Designing a minibinder against a DnaB-like helicase N-terminal domain

Target sequence: LRTQPQDIQAEQSVLGAIFIDERKLVFVREFIEPADFFKYAHRLIFKAMIDLADRGDAIDATTVRNILDSQGDLQNIGGLSYLAEVINSVPTSANAEYYAKIVSEKAVLRRLIAV

Starting binder sequence: QLEKITDKLLKLIKKAPNGEMTTKEFREIYKEYEKEIKKEEKNKGGGEDDEDDPEYEALKKKFYQIMSLLEFVTEEQKNKRRRRRRRRRRRRRR

The predicted pose of the binder on its target:
Amino acid sequence: LRTQPQDIQAEQSVLGAIFIDERKLVFVREFIEPADFFKYAHRLIFKAMIDLADRGDAIDATTVRNILDSQGDLQNIGGLSYLAEVINSVPTSANAEYYAKIVSEKAVLRRLIAV
Amino acid sequence: QLEKITDKLLKLIKKAPNGEMTTKEFREIYKEYEKEIKKEEKNKGGGEDDEDDPEYEALKKKFYQIMSLLEFVTEEQKNKRRRRRRRRRRRRRR
Repeated sequence: LRTQPQDIQAEQSVLGAIFIDERKLVFVREFIEPADFFKYAHRLIFKAMIDLADRGDAIDATTVRNILDSQGDLQNIGGLSYLAEVINSVPTSANAEYYAKIVSEKAVLRRLIAV
Repeated sequence: QLEKITDKLLKLIKKAPNGEMTTKEFREIYKEYEKEIKKEEKNKGGGEDDEDDPEYEALKKKFYQIMSLLEFVTEEQKNKRRRRRRRRRRRRRR
């Protein structure tokens, strides 16, 4: 019944901020990596964003969808409706770093408990 | 206002979990979006400088991103998909 430290809304907000302004990925990566997300769907989405950036490709809904679909992961994350929910989760990209710090803090707490 | 149009698009995606919708459904939402954008441009008197509301610009980007997830099908494209599925079924796979 007891859940691990997590903030799913902060995780969504980080990803949504990157969809709004892909340049936020550079700053977010200073604080978190895919394993820091609690929700597995969010790990897959963030990893897709990193893969796109490493290729020099644009990060947007279409490119992320294409990677997830090609990996057979699109339904595993909850399909297109979940991607739309993530994109719509935050009003602007302005607070991306704030939410990334929250995600990082929860991940640190989870690692301390796991010992 | 634009927020309400985006909410309509989200509801449509939930109705069609694979993201497929008819051209009519898309056109109705897209027309509503275009009307709202034209209305907003008239209210600003054509001023398109850095005074634009960041939240409004983010809403526009979110709408286009969500819209880009959808596949729109015409009757012609439905017929092409039916032809492709019938050819795959006839060619039997091991």

The target came from a DnaB-like helicase N-terminal domain-containing protein of the Terrabacteria group. Its site was mostly helical, with nonpolar Phe19, Ile20, Ala61, Leu80, Leu83, Ala84 and Ile87 lying among polar residues such as Thr62, Arg65 and Asn88. The 94-residue binder met it with helices 1 and 3. All structures and outcomes were computed by prediction, not measured. Each step made replacements in the template, the best design so far, and was compared with it.

Step 1 made S68H+L69V in helix 3. Binder Ser68 had hydrogen-bonded to target Thr62, while binder Leu69 lay against target Ala61, Arg65, Leu80, Leu83 and Ala84. The predicted verdict was that binding worsened. The histidine only grazed Thr62, and the valine retained just Leu80 and Ala84, probably being too short to span the patch.

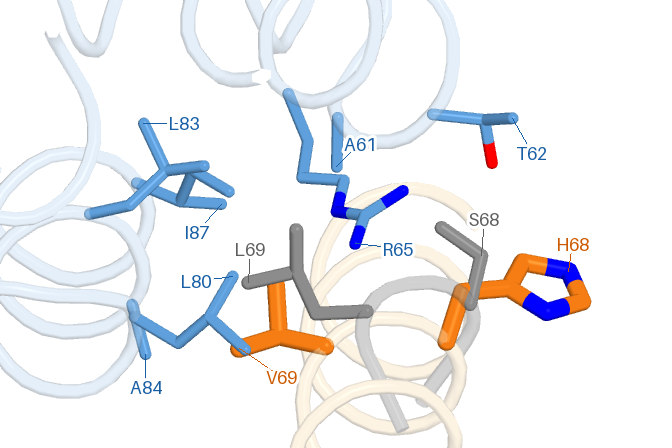
S68H+L69V near target Thr62, Leu80 and Ala84, with old side chains in gray, new ones in orange and target residues in blue. In every panel, a dashed line is a polar contact in that particular model; the description keeps to bonds found in a majority of the models.

Step 2, L69E+E71R, replaced the same leucine along with binder Glu71, which had no lasting target contact. The variant looked like a far worse binder than the template in the prediction. It could not be placed reliably, plausibly because burying a carboxylate among nonpolar groups is costly.

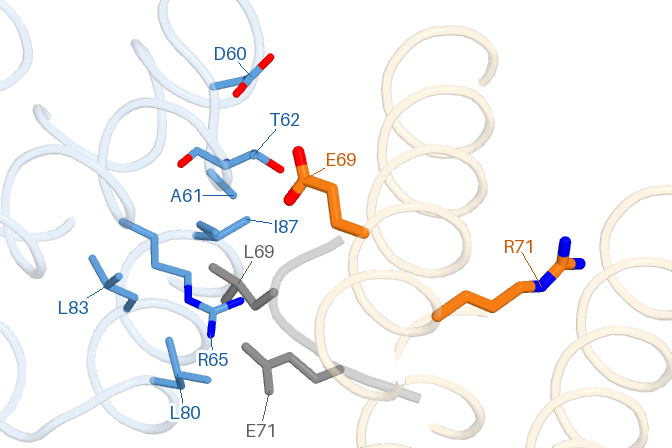
L69E+E71R laid onto the template's pose, near target Ala61, Arg65 and Leu80.

Step 3 tried L69F+E71K at the same binder positions. The pair was expected to impair binding greatly. No dependable complex emerged. Phenylalanine preserved the nonpolar character, so its shape may have been the obstacle, although the lysine's effect was not separated.

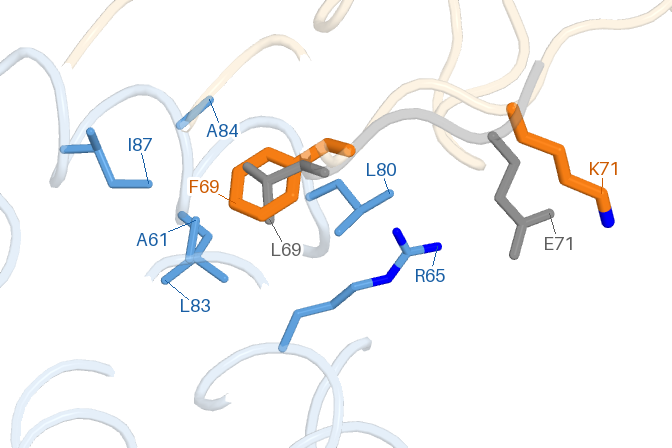
L69F+E71K with target Ala61, Leu80, Leu83 and Ala84.

Step 4, S68Y+L69W, put aromatic rings in place of the binder serine at target Thr62 and its neighboring leucine. Predicted binding worsened sharply. The binder's position became uncertain, perhaps because the two rings needed more room than the closely apposed helices allowed.

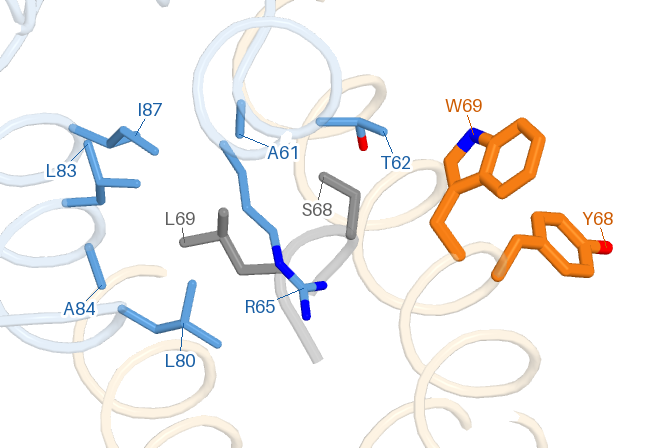
S68Y+L69W superimposed on the template's pose, beside target Thr62, Arg65 and Leu80.

Step 5 made N18A+A58V. Binder Asn18 had brushed target Leu80, and binder Ala58 had rested on target Ile20 and Thr92. The modelled variant looked like neither a better nor a worse binder, and the template stayed. Both new side chains made only glancing contacts, while binder Lys62 moved its hydrogen bond with target Asn88 to that residue's backbone. The replaced positions seemed peripheral.

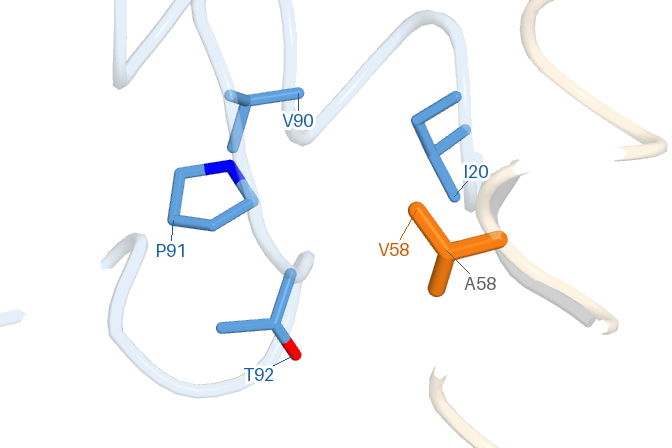
A58V beside target Ile20, Val90, Pro91 and Thr92.

Step 6 was E55A+S68W, where binder Glu55 had touched target Thr92 and binder Ser68 had bonded to target Thr62. The prediction was that this impaired binding. It gave no trustworthy arrangement to inspect. Crowding by tryptophan was a possible cause, as was trimming the glutamate.

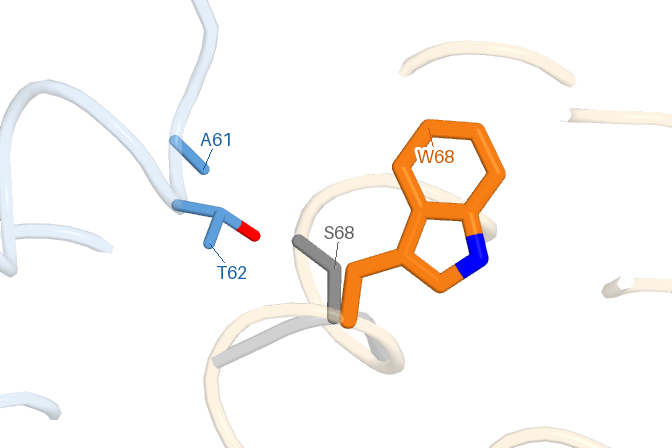
S68W beside target Ala61 and Thr62.

Step 7 made L10W+K62L. Binder Leu10 had lain against target Ala84 and Asn88. Binder Lys62 had run along target Ile20, Ile87 and Asn88, hydrogen-bonding to Asn88 and the Val90 backbone. Computed binding worsened greatly, with no clear docking position. A leucine side chain cannot make those bonds, and the tryptophan may also have been too large.

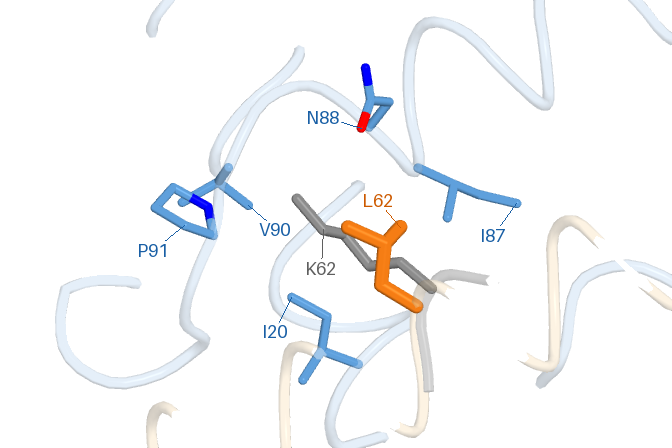
K62L among target Ile20, Ile87, Asn88 and Val90.

Step 8 was K61E+Q65Y. Binder Lys61 had touched target Ile20. Binder Gln65 had contacted target Asp60, Ala61 and Ile87 and bonded to the backbones of Phe19 and Ala61. The variant was predicted to be a far worse binder, and its contacts were unresolved. The glutamate may have been repelled by target Asp21, or the tyrosine hydroxyl may have lacked room or a partner.

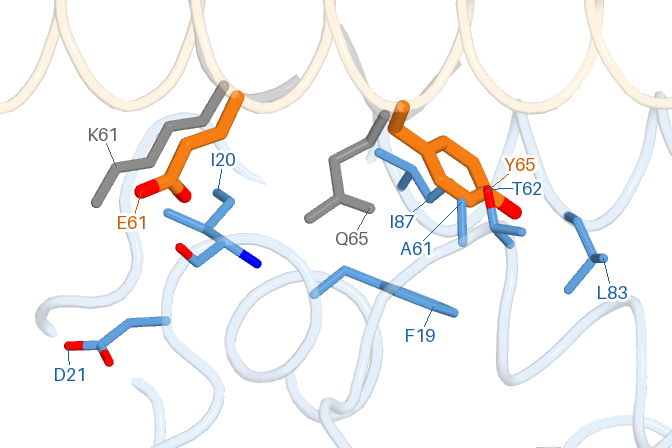
K61E+Q65Y laid onto the template's pose, near target Phe19, Ile20, Asp21 and Ala61.

Step 9, L10H+K62M, returned to the binder leucine and lysine that met target Asn88. It was expected to impair binding severely. No reliable placement was found. Methionine has much of lysine's reach but lacks its hydrogen-bonding tip, and histidine is more polar than leucine, so either could have been responsible.

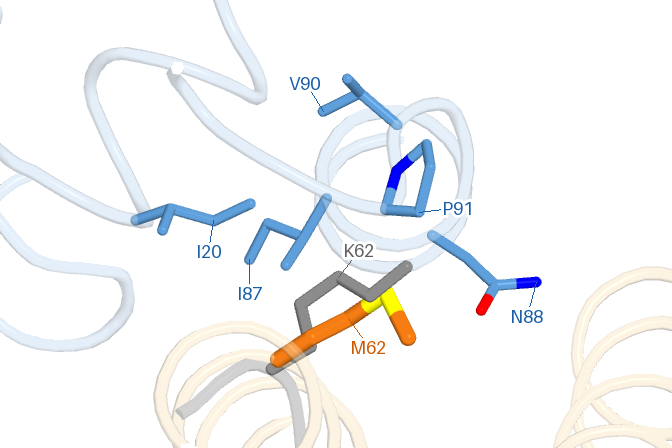
K62M with target Ile87, Asn88 and Val90.

Step 10 made L10R+A58V, changing the binder's contacts with target Ala84 and Asn88 and with target Ile20 and Thr92. Modelled binding fell steeply, leaving the complex ill defined. Since A58V had been tolerated in step 5, the likelier cause was arginine bringing a charge into a nonpolar contact.

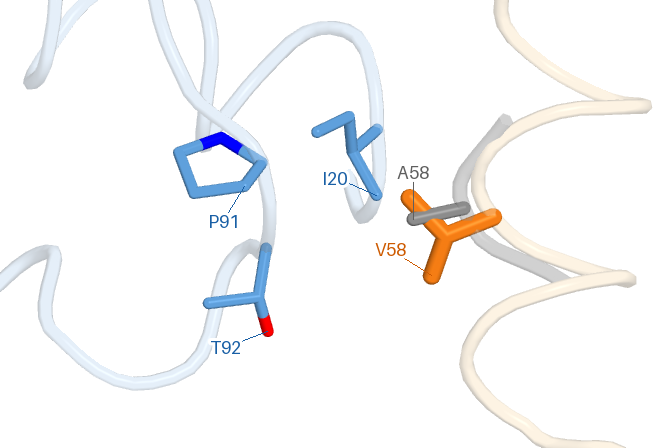
A58V near target Ile20, Pro91 and Thr92.

Step 11, K62R+L69I, made conservative replacements of the binder lysine at target Asn88 and the binder leucine on the nonpolar patch. The variant looked like a much poorer binder in the prediction and had no settled position. Charge and hydrophobicity were preserved, suggesting that exact shape mattered at one or both places.

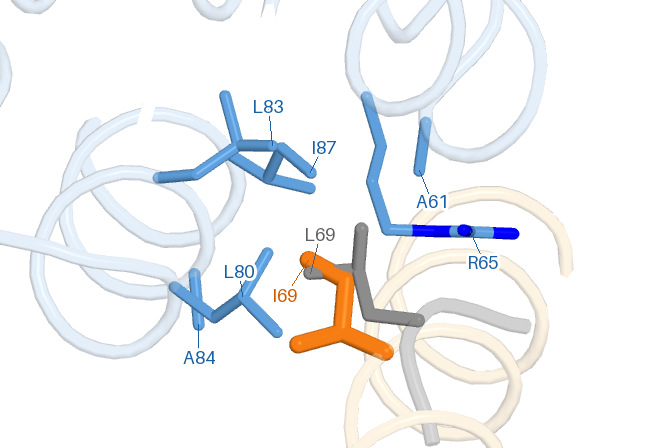
L69I among target Ala61, Leu80, Leu83 and Ala84.

Step 12 made T6V+Q65F. Binder Thr6 had grazed target Asn88, and binder Gln65 had bonded to the target backbone at Phe19 and Ala61. The pair was predicted to improve binding greatly and became the template. Val6 still only grazed Asn88, whereas Phe65 nestled against target Phe19, Ala61, Leu83 and Ile87. Binder Phe72 also gained target Arg65 and Leu80, though some other helix 3 contacts lapsed. Burying the new ring probably outweighed the lost hydrogen bonds, but neither replacement was tested alone.

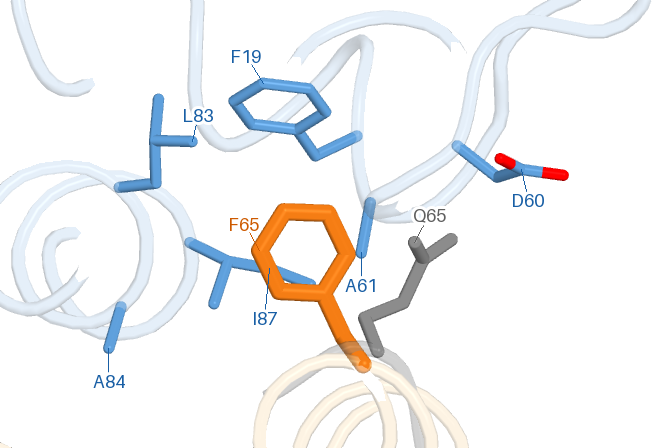
Q65F among target Phe19, Ala61, Leu83 and Ile87.

Step 13 was P17Q+E76D, at two binder positions without persistent target contact. Predicted binding improved, and both replacements were carried forward. Binder Asp76 remained unengaged, but Gln17 touched target Gly79 and hydrogen-bonded to target Ser81 and the backbones of Gly78, Leu80 and Ser81. Binder Asp7 gained a bond to target Asn88, and binder Leu10 and Lys14 reached target Glu85, while binder Ser68 lost its bond to target Thr62. The glutamine plausibly anchored helix 1, although its effect was not isolated.

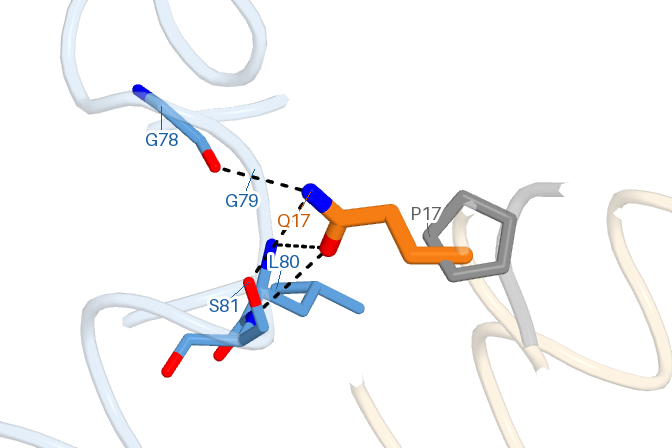
P17Q beside target Gly78, Gly79, Leu80 and Ser81.

Step 14 made F26Y+F72D. Binder Phe26, in helix 2, had no regular target contact, while binder Phe72 had covered target Thr62, Arg65 and Leu80. The computed variant looked like a far worse binder than the template. Tyr26 stayed out of the interface, Asp72 kept only target Arg65, and helix 1 lost its recent contacts with target Glu85 and Asn88. A small acid probably could not replace the ring's packing, even beside an arginine, though the tyrosine might also have disturbed the fold.

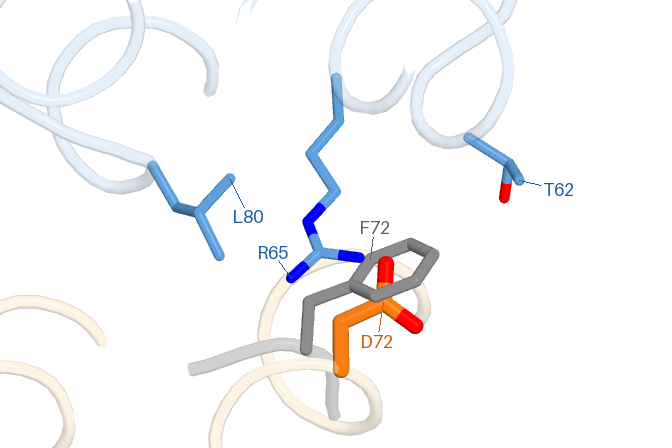
F72D with target Thr62, Arg65 and Leu80.

Step 15, E55W+D76E, replaced the binder glutamate at target Thr92 and restored the noncontacting binder Glu76. It was expected to impair binding. The tryptophan merely skimmed target Pro91 and Thr92, and binder Lys62 lost its bond to target Asn88. The large ring apparently found little to bury itself against, but a cost from the reversion could not be excluded.

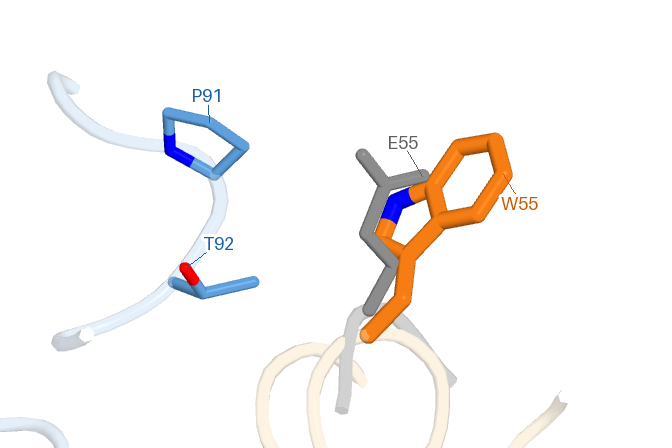
E55W beside target Pro91 and Thr92.

Step 16 tried E55K+F72H, replacing that same glutamate and the binder ring over target Thr62, Arg65 and Leu80. Predicted binding held steady, and the template was retained. Lys55 lightly touched target Pro91 and Thr92. His72 gave up target Leu80 but kept Thr62 and Arg65, and both it and binder Ser68 hydrogen-bonded to Thr62. These bonds may have offset the lost packing.

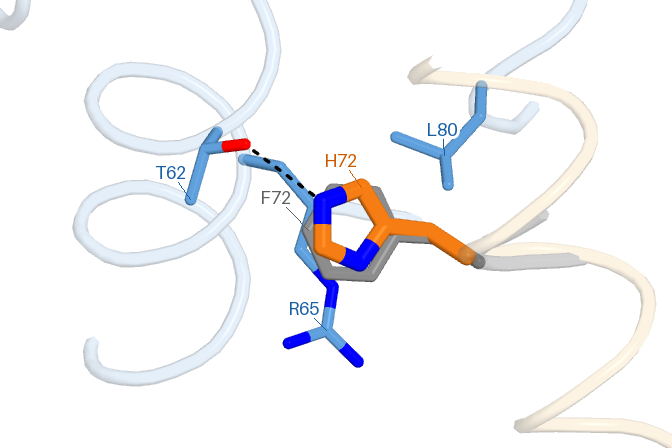
F72H with target Thr62, Arg65 and Leu80.

Step 17 made I13R+V73A. Binder Ile13 had sat against target Ser81 and Ala84, and binder Val73 against target Leu80. The variant looked like a far weaker binder when modelled, with no credible docking. Introducing a long charged side chain at one contact and shrinking another probably undermined the packing around this target helix.

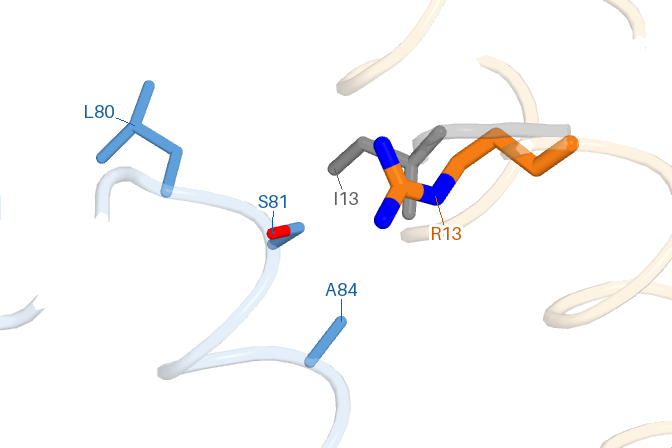
I13R laid onto the template's pose, near target Leu80, Ser81 and Ala84.

Step 18 was P54E+F72Y. Binder Pro54 had scarcely reached target Thr92, and binder Phe72 had lain on target Thr62, Arg65 and Leu80. The pair was predicted to make little difference to binding and was not kept. Glu54 settled against Thr92, and Tyr72 retained Arg65 and Leu80 while bonding to target Asp69. Binder Lys62 lost its bond to target Asn88, so gains and losses may have cancelled.

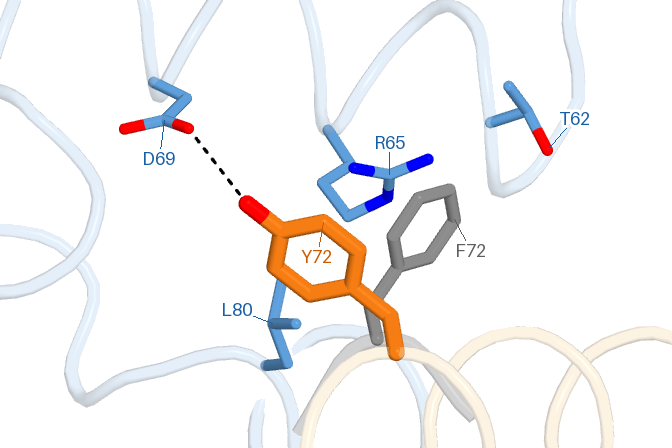
F72Y with target Thr62, Arg65, Asp69 and Leu80.

Step 19, F65V+F72Y, combined that tyrosine with a replacement of binder Phe65, which had contacted target Phe19, Asp60, Ala61, Leu83 and Ile87. Computed binding worsened greatly, and the binder could not be located with confidence. F72Y had been tolerated in step 18, so the likelier reason was that valine was too small to fill the ring's place.

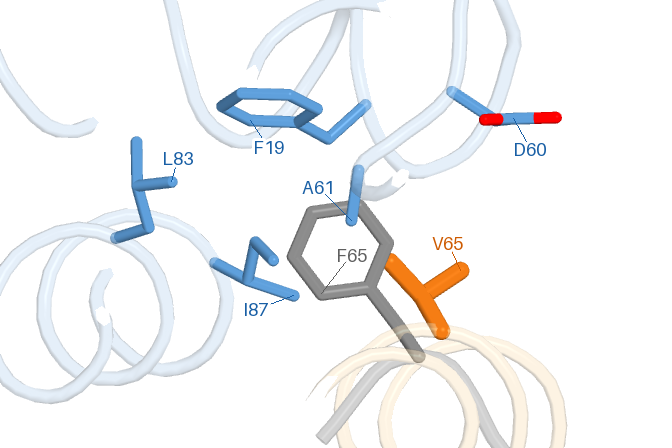
F65V among target Phe19, Asp60, Ala61, Leu83 and Ile87.

The best design was the template from step 13, carrying T6V+P17Q+Q65F+E76D. It had a confidently modelled interface and was predicted to bind far better than the start.

Final binder sequence: QLEKIVDKLLKLIKKAQNGEMTTKEFREIYKEYEKEIKKEEKNKGGGEDDEDDPEYEALKKKFYFIMSLLEFVTEDQKNKRRRRRRRRRRRRRR

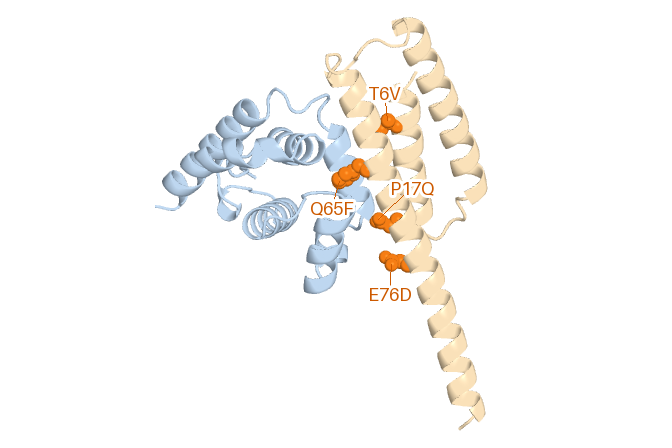
The whole final complex, with the target in pale blue, the binder in pale orange and side chains that differ from the start as orange spheres.

The predictions favored a closely fitted nonpolar center on binder helix 3, with phenylalanine at 65 against target Phe19, Ala61, Leu83 and Ile87, and leucine at 69 against target Leu80, Leu83 and Ala84. Binder position 72 suited a ring over target Arg65, with histidine and tyrosine tolerated in place of phenylalanine. Binder Leu10, Ile13, Ile66 and Val73 supplied the surrounding aliphatic packing. At the edges, the favored design had polar side chains, with binder Gln17 bonding to the target backbone around Gly78 and Ser81, binder Lys62 to target Asn88 and Val90, and binder Asp7 to Asn88, while binder Lys14 formed a salt bridge with target Glu85.

Because replacements came in pairs, the things to avoid were less certain individually. The predictions disfavored binders that replaced Leu10, Lys62 or Leu69, put a ring at 68, or carried arginine at 13, valine or tyrosine at 65, or aspartate at 72.